# A nanobody against a Cupriavidus DUF2622 protein

The binder covered a patch of a DUF2622 domain-containing protein from Cupriavidus where the end of a helix meets neighbouring strands and loops. The helix presented a histidine, while the strands and loops offered arginines, a glutamate, valines and a phenylalanine. The binder was a 122-residue nanobody (VHH), numbered sequentially here rather than by an antibody scheme. All structures and binding outcomes below were computed, and none was measured.

Target sequence: MQYLARITIHNGTYLEYEALHQRMHAIGFVRVIRAANGVRYSLPDATYVGERFEAVAAVQQLVANQAKQAAPMRGTPQVFVCDYNLAAWSGLPVAK

Starting binder: QVQLQESGGGSVQAGGSLKLSCAASGRTSDINYMGWFRQAPGQDREFVATISRYGGAQYADSVKGRFTISRDNAKNTGYLQMNSLKPEDTAVYYCAANRDGMSFRESGYDYWGQGTQVTVSS

Folding the sequences together gives this model.
Amino acid sequence: MQYLARITIHNGTYLEYEALHQRMHAIGFVRVIRAANGVRYSLPDATYVGERFEAVAAVQQLVANQAKQAAPMRGTPQVFVCDYNLAAWSGLPVAK
Amino acid sequence: QVQLQESGGGSVQAGGSLKLSCAASGRTSDINYMGWFRQAPGQDREFVATISRYGGAQYADSVKGRFTISRDNAKNTGYLQMNSLKPEDTAVYYCAANRDGMSFRESGYDYWGQGTQVTVSS
């Protein structure tokens, strides 16, 4: 299934968010979405899309573990995960 | 442009092992995910495994525990270690690569190799 994840690390630093991005990449989540015409767009801050075999509850736990490990000295991160079929957007920059 | 070339295919008895390699050349900075797919005669191309440049991997249920995907980023080479091979693993194996997200669909990959035959005999 396709998933969207949105993560906030409370008081997270630049380096902690960079570690988050790498950890998310390792589990198949990236900050880029492709339009039907093939153009790639950058998602908003700490917003990811990815494909996983697991059901949404298991994916949410996996993502939450990555967020905690990216910033172990912070409090509990905010982690929202949903599956999706269709996405639409406006105002996103073209990904480099 | 990225070019992918598989190697390491061949014939083996059931229970045996093979290691496939996928050498990437060209604009290799575009490769963030590498994957393996396979196609048996008369079947659709089937997802096998995928790996991030940071080392995280996902596997199809049919190969989990028997196959291991890996990559050497310095050599721009991916690998598929296939253990405990079964006759139903007989297929042409294709290497694939992309810039964006792990995908279980062939449409999620931008670059493809030509394939290498794996034959597993009873």

Each variant was built on the best design so far and compared with it. Changes always refer to binder residues.

## CDR3 and the target's strands

For the R105Y variant, the interface was predicted to bind worse. In CDR3, arginine had only grazed target E51, whereas tyrosine packed against it. The extra contact may not have made up for removing a positive charge near a glutamate.

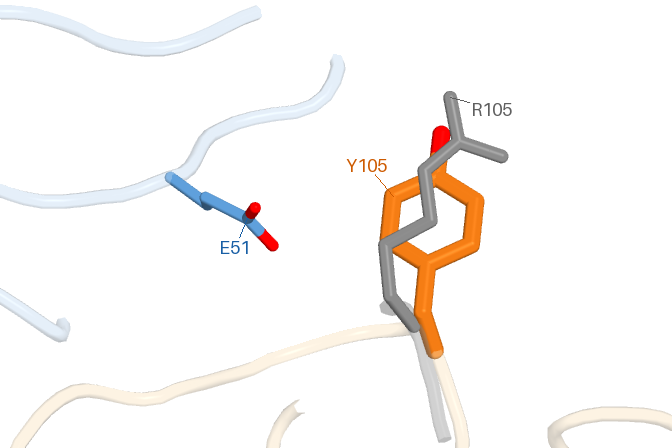
R105Y beside target E51, with the old side chain in gray, the new one in orange and target residues in blue. In every panel, a dashed line is a polar contact in that particular model; only those that persist from model to model count as bonds in the text.

With N98S, predicted binding improved greatly, and this became the best design so far. The CDR3 asparagine had made no lasting target contact, and serine only brushed target R34. Nearby, binder D100 gained packing on target V32, and binder M102 moved from target G28 to E51. The smaller side chain may have let the loop settle differently.

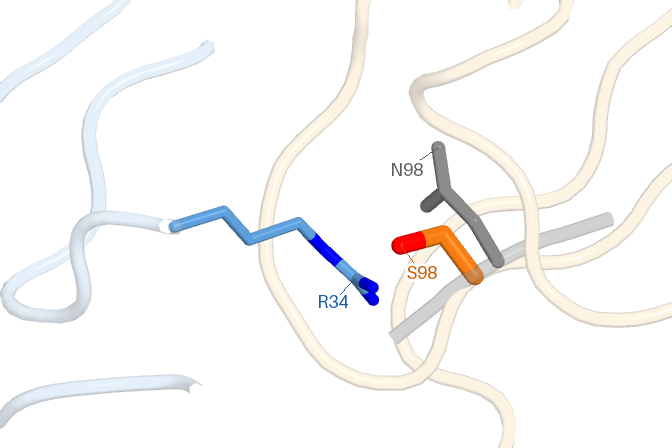
N98S near target R34.

For the Y59V/F104I variant, modelled binding deteriorated sharply. In CDR3, isoleucine kept the phenylalanine's backbone hydrogen bond to target E51 and its packing on E51 and F53, but lost target R52. CDR2 position 59 skimmed target F53 before and after. Losing a flat ring against the arginine was a plausible cause, although the two changes could not be separated here.

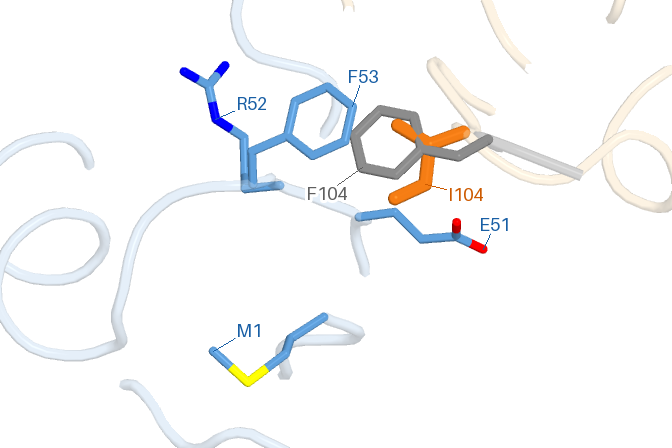
F104I with target M1, E51, R52 and F53.

## CDR2 at the end of the helix

The binder with G56D was predicted to underperform the best design so far. Glycine had lain lightly against target A26, while aspartate packed on I27 and formed a salt bridge with R52. However, binder S52 let go of target H25 and hydrogen-bonded to the A26 backbone instead, and binder Y54 lost target Q22. Making room for a side chain seemed to have shifted CDR2 along the helix.

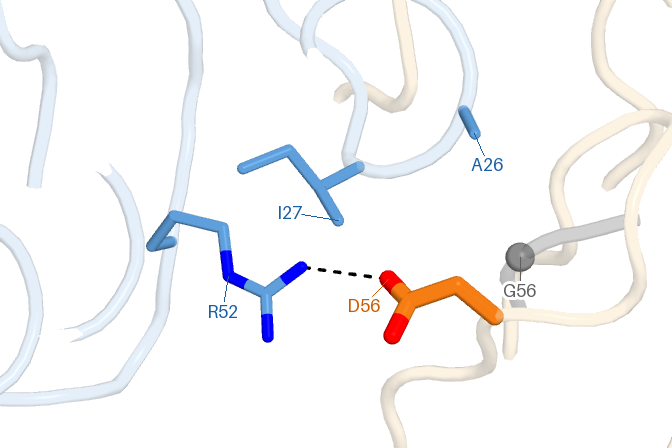
G56D with target A26, I27 and R52.

The G56L/Y59D variant's computed binding also fell short. Leucine packed on target I27, and position 59 remained at the fringe of target F53. Despite some new contacts elsewhere, binder Y33 lost its hydrogen bonds and packing with target H25. Y59D may have contributed, but both replacements of G56 came with disturbed H25 contacts, suggesting that glycine suited this spot.

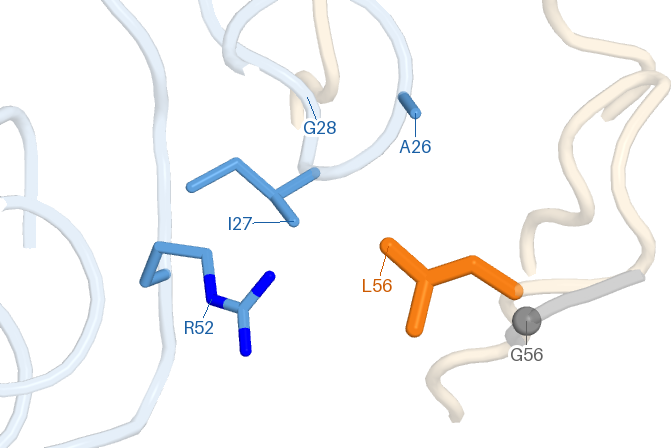
G56L with target A26, I27, G28 and R52, the old binder overlaid on the new pose.

## CDR1 and target H25

N32L brought a large predicted loss in binding. The CDR1 asparagine had made only glancing contact with target H25. Leucine packed against it, and binder M102 regained target G28. A nonpolar side chain may have been a poor partner for the histidine's polar ring nitrogens.

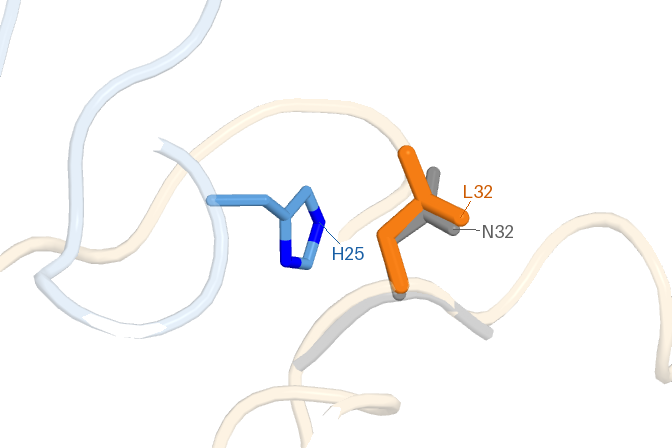
N32L beside target H25.

For the N32W variant, the interface was likewise modelled to bind far worse. Tryptophan also packed on target H25, with the same return of binder M102 to target G28. Aliphatic and aromatic bulk fared alike, so simply covering the histidine did not appear to help.

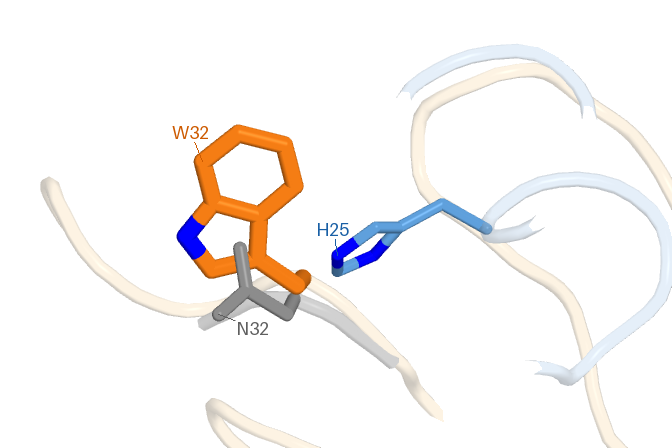
N32W beside target H25.

With Y33F/A57T, predicted binding declined. Phenylalanine preserved the CDR1 tyrosine's packing on target H25, G28 and V30, but without the hydroxyl it lost the hydrogen bonds to the side chain and backbone of H25. CDR2 position 57 had no stable target contact as either residue. The missing hydroxyl was the likelier cause, though it was not tested alone.

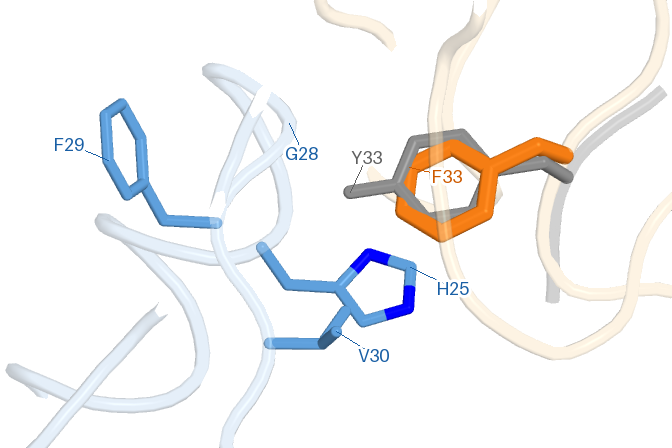
Y33F with target H25, G28, F29 and V30.

For the N32Q variant, modelled binding improved, and the change was carried forward. Glutamine, one methylene longer than asparagine, turned a marginal contact into a hydrogen bond with target H25. Binder M102 again reached target G28, but it had done so with leucine and tryptophan too. The difference therefore seemed to lie in an amide with enough reach.

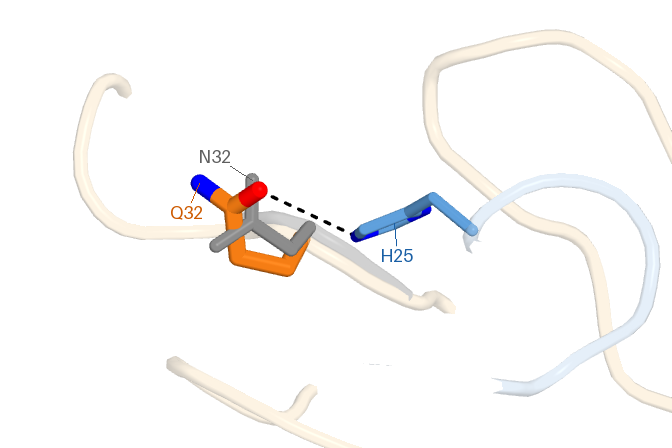
N32Q beside target H25.

## CDR2 and CDR3 across the site

The binder with Q58I/Y109W was predicted to outbind the best design so far, and both changes were kept. In CDR2, glutamine had hydrogen-bonded to the backbone of target E51 and packed on R52. Isoleucine gave up that bond but packed on both R52 and F53, a reasonable setting for a hydrophobic side chain. CDR3 position 109 stayed clear of the target, and binder M102 lost its packing. An indirect contribution from the tryptophan could not be excluded.

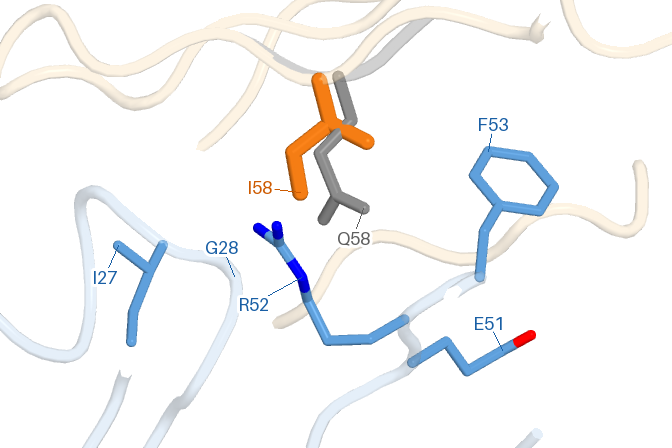
Q58I with target I27, G28, E51, R52 and F53.

The D100Y variant's computed binding roughly paralleled that of the best design so far, and the change was not kept. The CDR3 aspartate had formed salt bridges with target R34 and R40. Tyrosine lost these, retained packing on V32 and R40, reached A95 and hydrogen-bonded to the K96 backbone. Binder D110 switched its salt bridge from target R34 to R40, and binder R99 no longer lay near the like charge of R40. These adjustments may have offset the lost charge pairing.

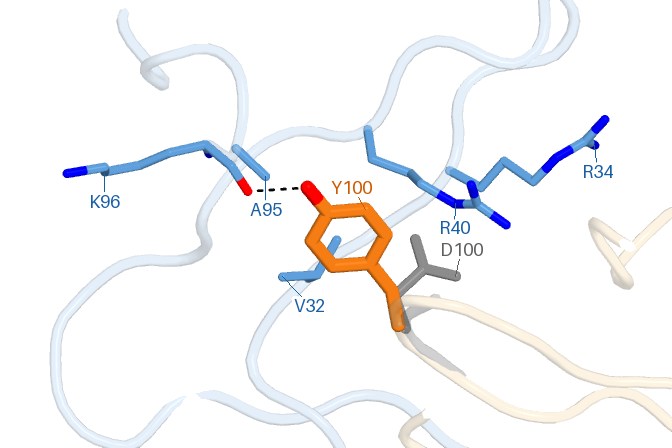
D100Y with target V32, R34, R40, A95 and K96.

S52V/Y59I led to a steep drop in predicted binding. In CDR2, valine still packed on target H25 and A26 but could not reproduce the serine's hydrogen bond to H25. Binder Q32 and Y33 also lost hydrogen bonds to the histidine, and binder Y54 lost target Q22. Position 59 remained peripheral. Disruption of this polar network was a plausible explanation, although Y59I may have shared responsibility.

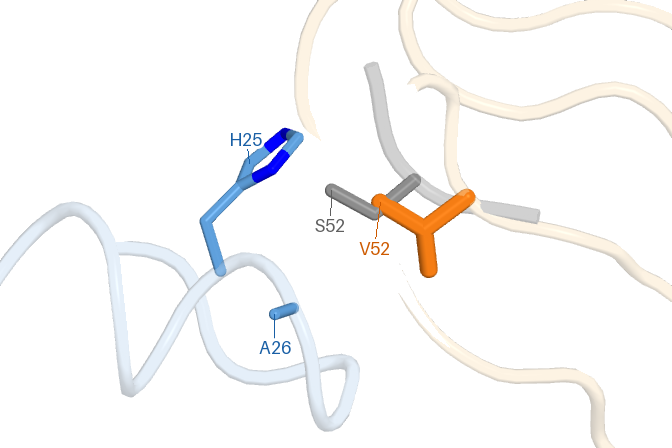
S52V with target H25 and A26.

For the M102P variant, the interface was predicted to bind about the same, so methionine stayed. It had only skimmed target G28 and E51, while proline packed on G28. Contacts at this CDR3 position had come and gone in both better and worse variants, suggesting that they mattered little.

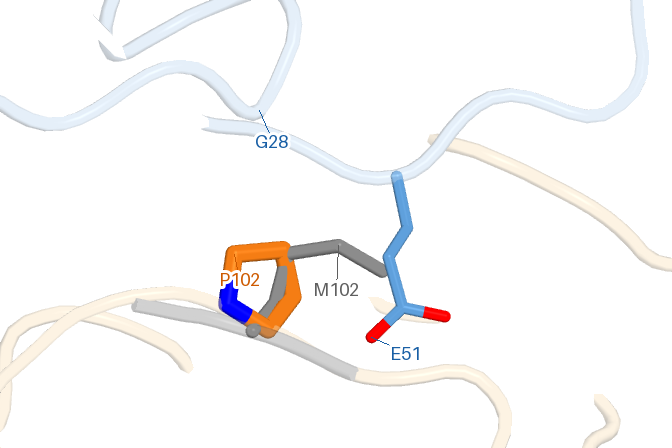
M102P with target G28 and E51.

With F104P, modelled binding deteriorated severely. Proline still packed on target E51 and F53, but it lost R52 and, having no backbone NH, the hydrogen bond to E51. Binder I58 also lost target R52, and binder Q32 lost its bond to target H25. This single change supported the importance of F104, although ring loss and backbone effects could not be told apart.

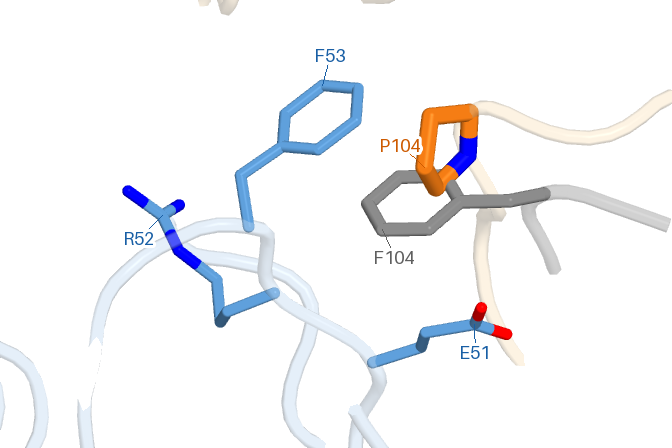
F104P with target E51, R52 and F53.

For the R53I variant, predicted binding persisted essentially unchanged, and the change was not adopted. Arginine and isoleucine both made only slight contact with target H25 from CDR2. Neither charge nor hydrophobicity seemed to count for much there.

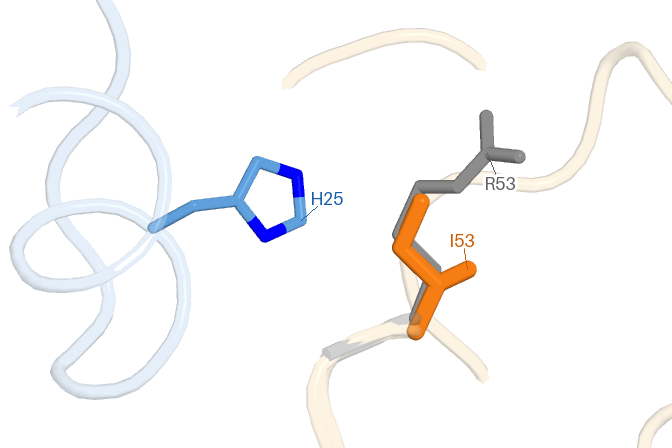
R53I near target H25.

The binder with S98F/D100S was predicted to underperform the best design so far by a wide margin. Phenylalanine packed on target R34. Serine at 100 hydrogen-bonded to target R40 but lost the aspartate's salt bridges and its packing on V32 and R40. Since D100Y had been tolerated, charge loss alone was an unlikely explanation. Lost packing at 100, crowding at 98, or both could have been responsible.

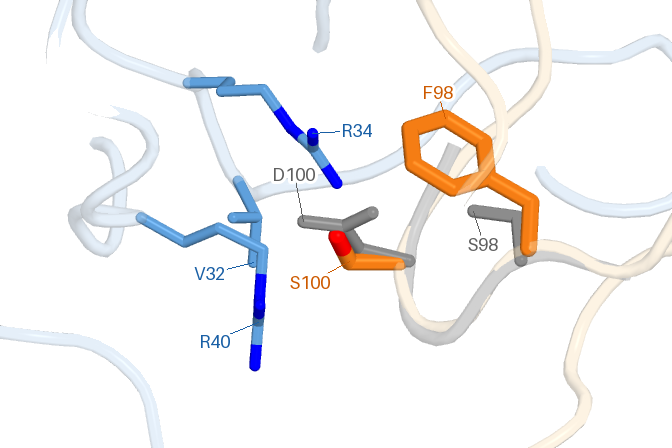
S98F/D100S with target V32, R34 and R40.

## The whole interface

The best design overall carried N32Q/Q58I/N98S/Y109W. It was predicted to bind far better than the starting nanobody, and its interface was modelled with confidence.

Final binder: QVQLQESGGGSVQAGGSLKLSCAASGRTSDIQYMGWFRQAPGQDREFVATISRYGGAIYADSVKGRFTISRDNAKNTGYLQMNSLKPEDTAVYYCAASRDGMSFRESGWDYWGQGTQVTVSS

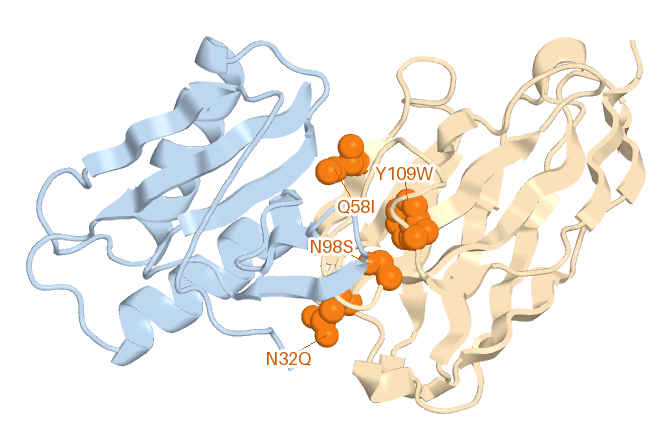
The final complex, with the target in pale blue, the binder in pale orange and the side chains that differ from the start as orange spheres.

The predictions favored hydrogen-bonding partners around target H25: glutamine at binder position 32, tyrosine at 33 and serine at 52, with glycine retained at 56. Against target E51, R52 and F53, they favored phenylalanine at binder position 104 and, with less certainty, isoleucine at 58. Near target V32, R34 and R40, they favored a small serine at binder position 98 and either aspartate or tyrosine at 100. Binder positions 53 and 102 tolerated the replacements tried.

The predictions argued against hydrophobic bulk at binder position 32, side chains at 56, proline at 104 and trading R105 for tyrosine. Every variant that replaced binder Y59 also fared worse, though always alongside another change. In these models, added packing was a poor trade when it cost the hydrogen bonds to target H25.